# Swapping side chains on a minibinder for a DUF2017 protein

The target is a DUF2017 family protein from Microbacteriaceae: MNLTTERLIKLRADAQLERDTFLEHRVRMGEDPSVAYDLVPQVDELVVLTLRDEMLEERGQLAEYELARLAASSGSADADVHRANADRVEFELLREIAESVPELTVAVWRSADRLDL

The starting minibinder has 83 residues: SVDKEEIIDLLEEIIEAAKEAGVDPEDIEKLREIAAEFASSSSPTVPLSTPEMELLVRVIRKLRKKNRSYRYLYFRLQRIFSQ

The predicted pose of the binder on its target:
């Protein structure tokens, strides 16, 4: 992927708006604002998620990926398999993002730390 | 299975967002039928079938195409399943 400086600036601006919305909804649902602030992804982490989702959508795999993540959260016998598969897919995409967009390397590492190894 | 009250609250929020965003009325009606079915249950938890999960993911994706800020609805869905 080729990401221009102009595109990255736009992605960050959009991610800030998304983060503000996310915070508003968590507080409306009754969370303490200070707790909600710590739990919402940071701006560059949201940019990474957006790029990951775009890559999956270009490959026609976004819906399948999101369903796998839901199945991974289930109590079914297959949950661990779904999680392992989804983690592997996400790790490959995160690696590609870090290689293509060095400015996002820290955010990629923070996102990758959430994967079950 | 998922917490009944939490999934109904999420469904109602998705329905309202979908109405405002102009998502297909057929999908909105299916979501209302699911919410009504869950509301009629006496159990504190309800099962969410594969077709129902597919519908939720599809509607949330349509919302996100109109406004990326709707991604929080998918995060709420994930959280409900992880409980």
């Amino acid at each position: 992927m080729n990401l221009t400086t102009e595109r990255l600036i736009k992605l960050r601006a959009d991610a800030q708006l998304e983060r503000d919305t996310f915070l508003e909804h968590r507080v409306r649902m009754g969370e303490d604002p200070s707790v909600a602030y710590d739990l919402v992804p940071q701006v560059d982490e949201l940019v990474v998620l957006t790029l990951r989702d775009e890559m999956l959508e270009e490959r026609g795999q976004l819906a399948e990926y999101e369903l796998a993540r839901l199945a991974a959260s289930s109590g079914s016998a297959d949950a661990d398999v779904h999680r392992a598969n989804a983690d592997r897919v996400e790790f490959e995409l995160l690696r590609e993002i870090a290689e293509s967009v060095p400015e996002l390397t820290v955010a990629v590492w923070r996102s990758a730390d959430r994967l079950d190894l | 299975s998922v917490d009944k009250e939490e999934i109904i609250d999420l469904l109602e929020e998705i329905i309202e967002a979908a109405k405002e965003a102009g998502v297909d009325p057929e999908d909105i009606e299916k979501l209302r039928e699911i919410a009504a079915e869950f509301a009629s249950s006496s159990s504190p938890t309800v099962p969410l079938s594969t077709p129902e999960m597919e519908l939720l993911v599809r509607v949330i994706r349509k919302l996100r195409k109109k406004n990326r800020s709707y991604r929080y609805l998918y995060f709420r869905l994930q959280r409900i399943f992880s409980q």

The target site is mostly helical, mixing nonpolar side chains such as F22, L49 and L70 with charged ones such as E18, R26, D53, E57 and E66. All structures and binding outcomes here are computed, not measured.

Each mutant is built from and compared with the template, the best design so far. Swaps are always in the binder, and target residues are labelled as such.

## E13D and Y72Q

Problem: E13 hydrogen-bonds to target H25 and pairs with target R28. Y72 rests against target T21, F22 and H25, hydrogen-bonding to the last. How do E13D and Y72Q affect recognition?

Solution: Predicted recognition suffers. D13 has no steady contact, and Q72 keeps only target F22 while adding a hydrogen bond to target E18. Lost reach or lost packing could be responsible.

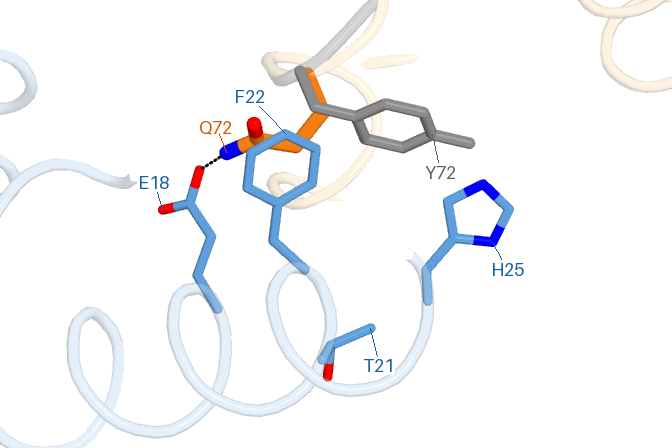
Y72Q beside target E18, T21, F22 and H25, with the old side chain gray, the new one orange and target residues blue. These views use one predicted model apiece and draw its polar contacts as dashes; some don't hold up in repeat predictions, and the text doesn't count them.

## K65R and Y74F

Problem: K65 forms a salt bridge with target E57. Y74 lies against target E66 and L70, hydrogen-bonding to the former's backbone. Is the K65R, Y74F mutant worth pursuing?

Solution: Yes, it is predicted to bind better and becomes the template. R65 keeps the bridge and F74 the packing, so the hydroxyl looks dispensable. Either swap could supply the gain.

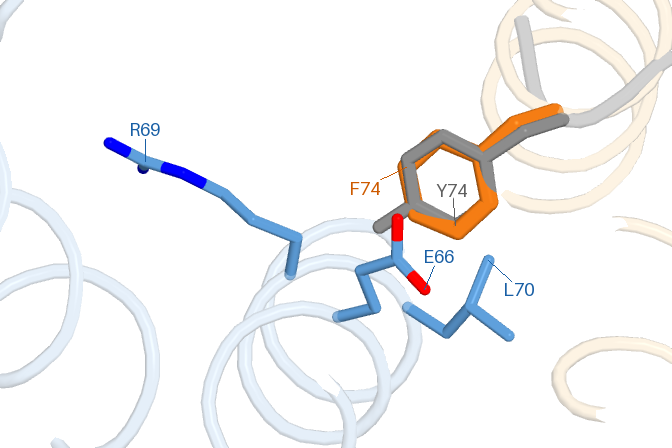
Y74F beside target E66, R69 and L70.

## F75H and L77V

Problem: F75 nestles against target F22, P41 and L49, and L77 against target L70. Would F75H with L77V be a gain or a loss?

Solution: A large predicted loss. V77 still meets target L70, but H75 keeps only target F22. A smaller, polar ring probably suits this greasy patch poorly.

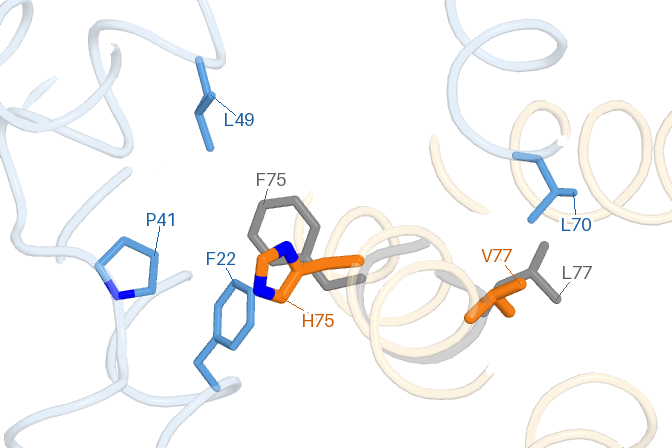
F75H and L77V with target F22, P41, L49 and L70.

## E13Y and R68F

Problem: E13 engages target H25 and R28, while R68 bridges to target D14 and leans on target T50. Does E13Y with R68F retain, exceed or fall short of the template's binding?

Solution: It falls far short in the prediction. The binder cannot be placed reliably, so there are no new contacts to explain why.

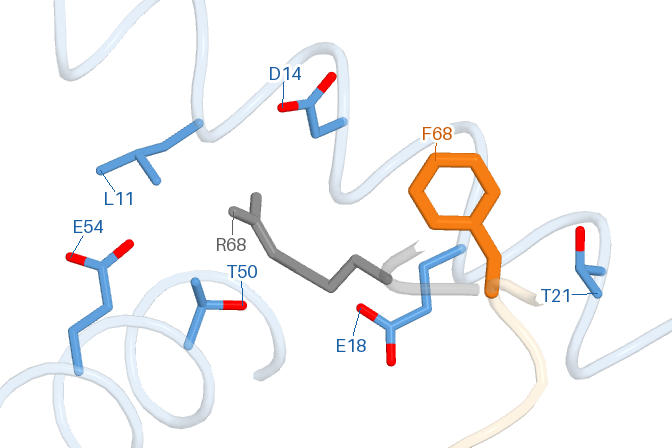
R68F near target D14, E18 and T50.

## E54Y and F74K

Problem: E54 touches target L67, and F74 covers target E66 and L70. What do E54Y and F74K do to recognition?

Solution: Predicted recognition suffers badly, leaving no dependable binding arrangement. Lysine may be a poor substitute for a ring beside target L70, though E54Y could also contribute.

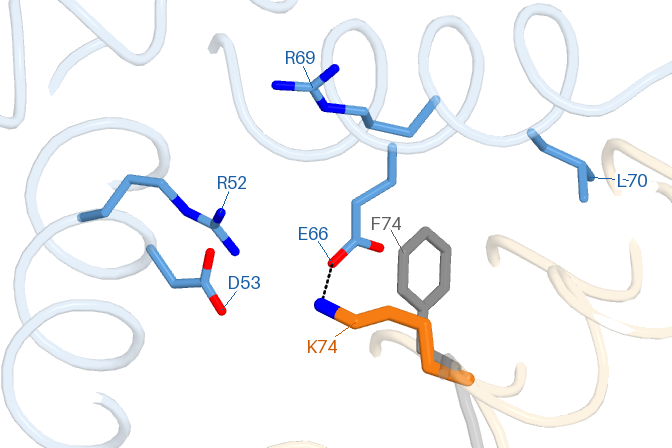
F74K near target E66, R69 and L70.

## E13L and F74A

Problem: E13 makes polar contacts with target H25 and R28, and F74 sits against target E66 and L70. Is E13L with F74A worth pursuing?

Solution: No, predicted binding is far worse, and the binder's position is uncertain. Alanine plausibly leaves the ring's space unfilled, but its effect is not isolated.

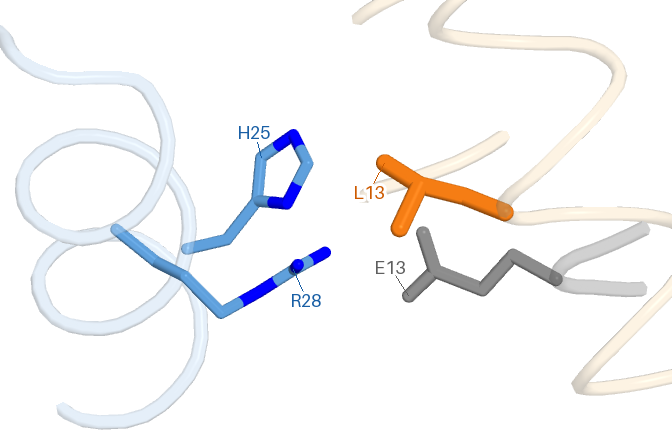
E13L near target H25 and R28.

## E13L and R65E

Problem: E13 pairs with target R28, and R65 with target E57. Would E13L with R65E be a gain or a loss?

Solution: A predicted loss. L13 finds target M29, while E65 faces the like charge of target E57, a probable repulsion. The previous mutant shares E13L and fares worse, suggesting that F74A does harm of its own.

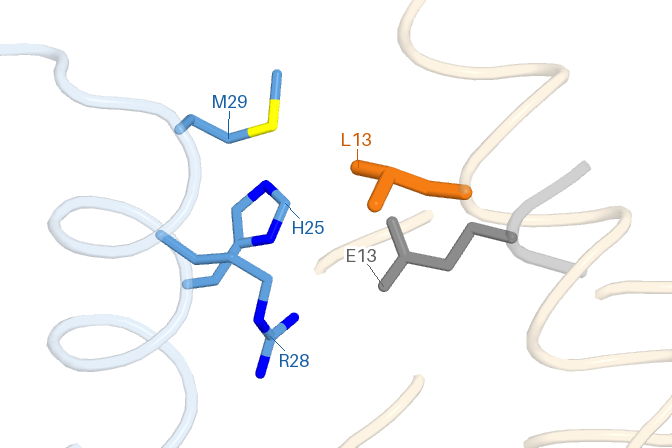
E13L with target H25, R28 and M29.

## R71H and F75S

Problem: R71 bridges to target E18 and D53 and hydrogen-bonds to target T50 and the target L46 backbone. F75 contacts target F22, P41 and L49. Does R71H with F75S match, beat or trail the template?

Solution: It trails far behind in predicted binding, with no trustworthy placement. Shortening both side chains probably sacrifices charge pairing and nonpolar packing together.

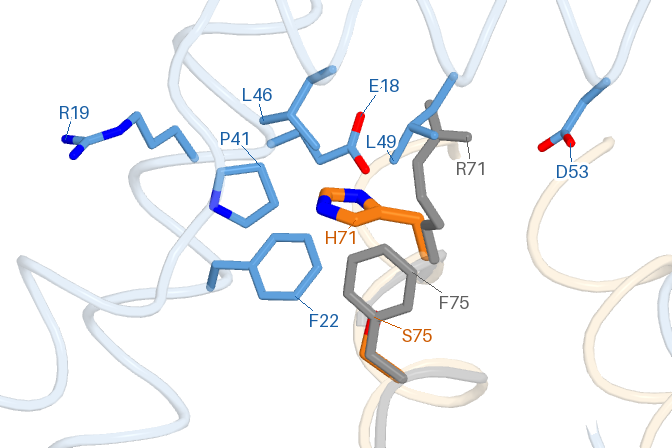
R71H and F75S laid onto the template's pose, near target E18, F22, P41, L49 and D53.

## R79E and F81L

Problem: R79 pairs with target E31 but sits near the positive target R26. F81 rests on target S73 and S74. How does recognition respond to R79E and F81L?

Solution: Predicted recognition improves, and this becomes the template. E79 bridges to target R26, and L81 fits against target L70 and S73. Turning repulsion into attraction likely helps, as may the leucine packing.

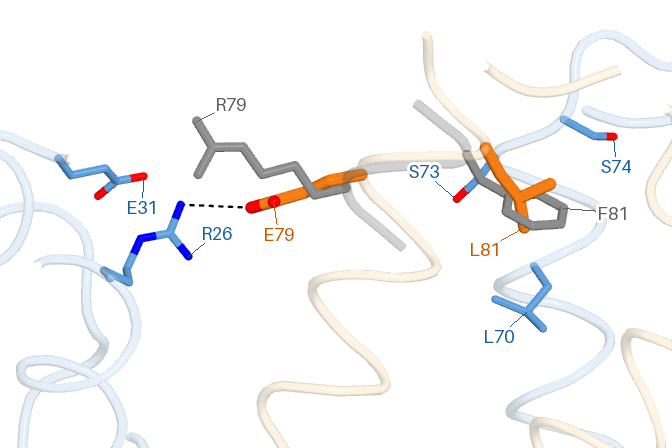
R79E and F81L with target R26, E31, L70, S73 and S74.

## R64E and Q78Y

Problem: R64 bridges to target D53 and E66, while Q78 grazes target R69, L70 and S73. Is R64E with Q78Y worth taking further?

Solution: No, it is predicted to bind far worse. Y78 gains a hydrogen bond to target E66 and packing with target R69 and L70. However, E64 sits near target D53, which loses its bridge to binder R71. Disrupted charge pairing probably outweighs the additions.

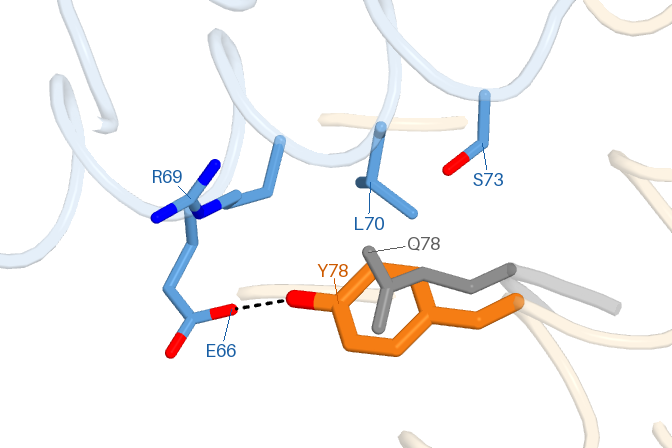
Q78Y beside target E66, R69, L70 and S73.

## V2A and R76D

Problem: Neither V2, in a loop, nor R76, in helix 4, steadily contacts the target. Would V2A with R76D be a gain or a loss?

Solution: A predicted gain, and both swaps join the template. A2 makes no steady contact, while D76 hydrogen-bonds to target H25. That bond is a plausible explanation, though neither swap is tested alone.

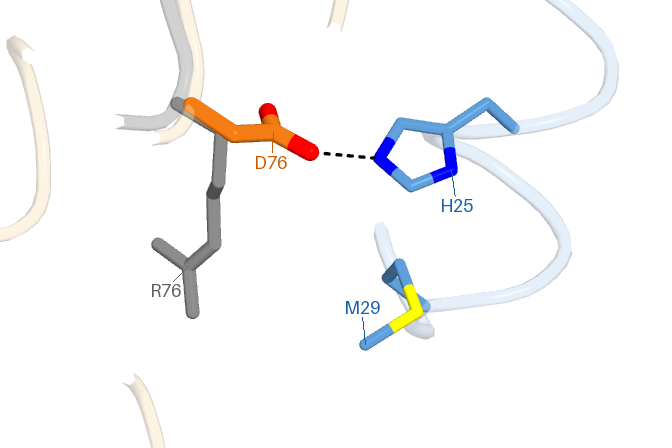
R76D beside target H25 and M29.

## R68N and R71N

Problem: R68 pairs with target D14, and R71 with target E18 and D53. Does R68N with R71N retain, exceed or fall short of the template's binding?

Solution: Predicted binding falls far short. N68 merely brushes target E18, while N71 rests against it and forms a hydrogen bond. Short, neutral asparagines apparently cannot replace the arginines on this acidic surface.

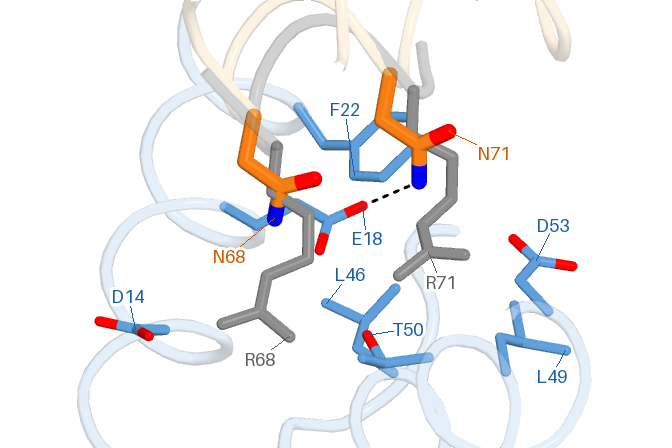
R68N and R71N among target D14, E18, L49, T50 and D53.

## P47E and S82A

Problem: Loop residue P47 has no lasting target contact, and S82 only skims target S73. What effect do P47E and S82A have on recognition?

Solution: Predicted recognition looks essentially the same, so the template stays. E47 finds no steady partner and A82 remains marginal, which likely explains the indifference.

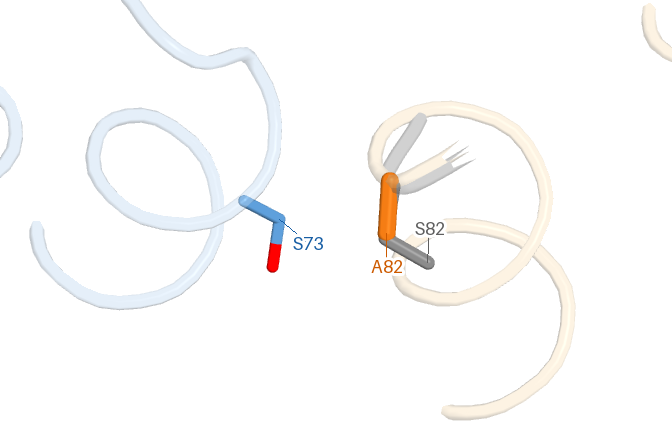
S82A beside target S73.

## R61H and Y72M

Problem: R61 leans on target L62, and Y72 on target T21, F22 and H25. Is R61H with Y72M worth pursuing?

Solution: Not for binding, which is predicted to be about unchanged, and the template stays. H61 contacts target L62, A63 and E66, hydrogen-bonding to the last. M72 keeps tyrosine's packing partners, suggesting that nonpolar bulk can stand in for the ring.

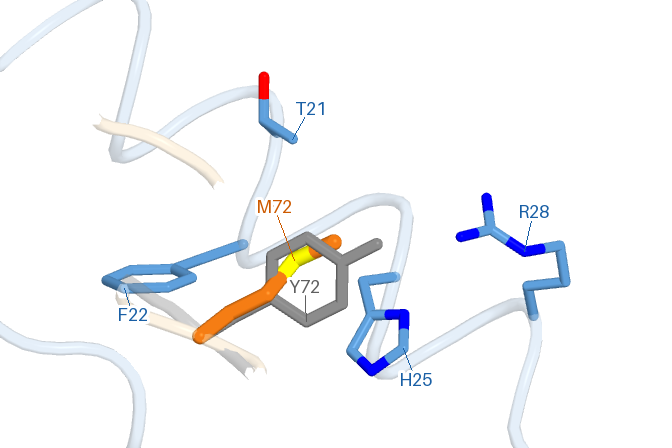
Y72M beside target T21, F22 and H25.

## V57A and S69T

Problem: V57 sits against target E66 and L67, and S69 against target T21. Would V57A with S69T be a gain or a loss?

Solution: A computed gain, giving a new template. A57 makes only glancing contact, while T69 reaches target L17, E18 and T21. Binder T50 and M53 now meet target L67 and A71, respectively. Threonine's extra methyl may fill a gap, and alanine may let helix 3 settle closer.

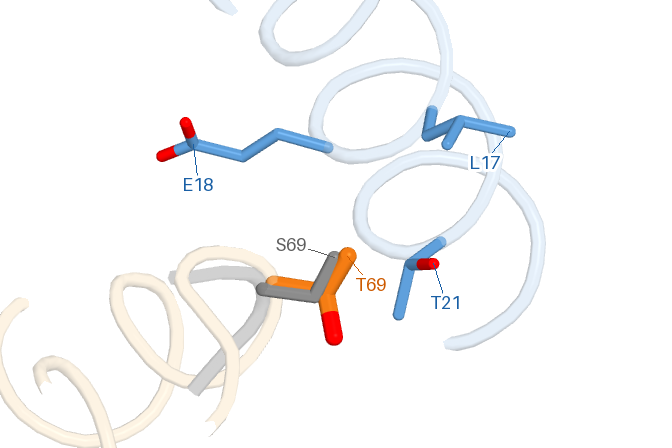
S69T beside target L17, E18 and T21.

## E54M and R68L

Problem: E54 hardly reaches target L67. R68 bridges to target D14 and lies along target E18 and T50. Does E54M with R68L retain, exceed or fall short of the template's binding?

Solution: It roughly retains predicted binding and is not carried forward. M54 settles against target L67, and L68 against target E18. Either the lost bridge is dispensable or methionine's packing compensates.

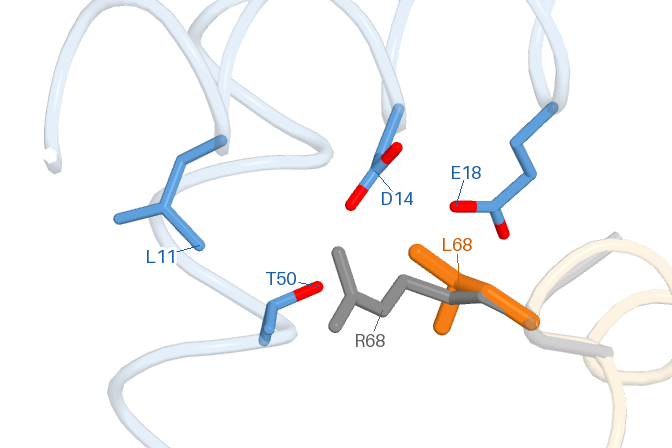
R68L near target L11, D14, E18 and T50.

## R61V and R65E

Problem: R61 contacts target L62 and A63 and bridges to target E66. R65 pairs with target E57. How do R61V and R65E change recognition?

Solution: Predicted recognition suffers greatly. V61 touches target L62 and E66 but cannot form a salt bridge, and E65 again confronts target E57. Lost attraction and added repulsion probably combine.

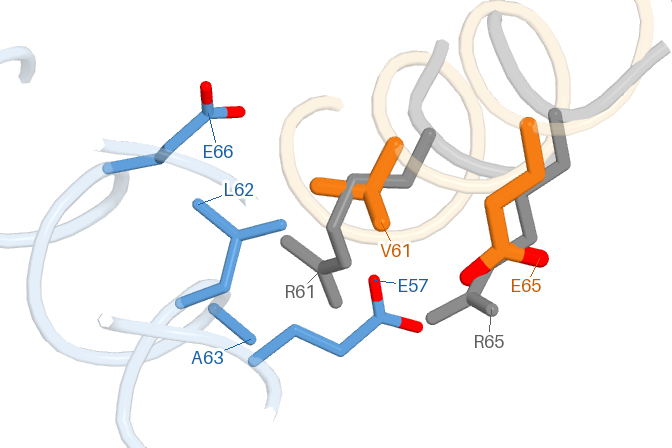
R61V and R65E with target E57, L62, A63 and E66.

## E54I and Y72E

Problem: E54 lightly touches target L67, while Y72 covers target T21, F22 and H25. Is E54I with Y72E worth pursuing?

Solution: No, modelled binding is far worse, with no reliable placement. A charge at position 72 probably suits target F22 poorly, although E54I may share responsibility.

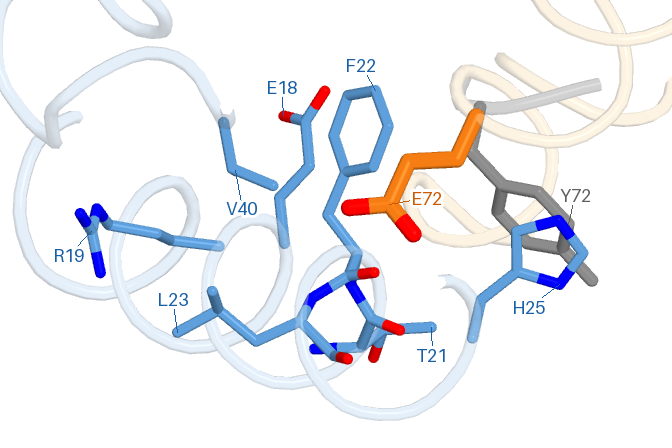
Y72E laid onto the template's pose, near target E18, T21, F22 and H25.

## The resulting design

The best design carries V2A, V57A, K65R, S69T, Y74F, R76D, R79E and F81L. It is predicted to bind far better than the starting design, with a confidently modelled interface.

Its sequence is: SADKEEIIDLLEEIIEAAKEAGVDPEDIEKLREIAAEFASSSSPTVPLSTPEMELLARVIRKLRRKNRTYRYLFFDLQEILSQ

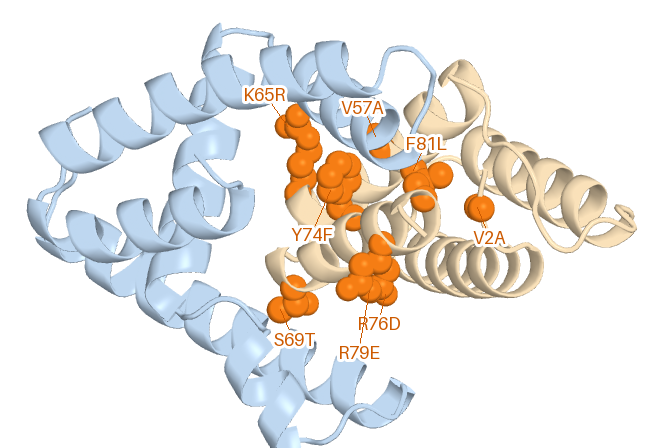
The final complex, with the target pale blue, the binder pale orange and side chains that differ from the start as orange spheres.

## What this target wants

The predictions favor an interface carried by binder helices 3 and 4, although paired swaps leave individual roles as inferences. Positive side chains at 61, 64, 65 and 71 complement target E18, D53, E57 and E66. Near target H25 and R26 the preference appears to reverse, favoring acids at binder positions 76 and 79.

For packing, the predictions favor phenylalanine at 74 and leucines at 77 and 81 around target L70. Around target T21 and F22, they favor threonine at 69, tyrosine or methionine at 72, and phenylalanine at 75. Position 57 can be small, and 68 tolerates leucine, at least alongside M54.

They disfavor acids at 64 and 65, short replacements for R71, glutamine or glutamate at 72, and small or polar replacements for F74 and F75. Every mutant that replaces binder E13 also loses predicted binding, but each includes another suspect swap, so that position's role remains unresolved.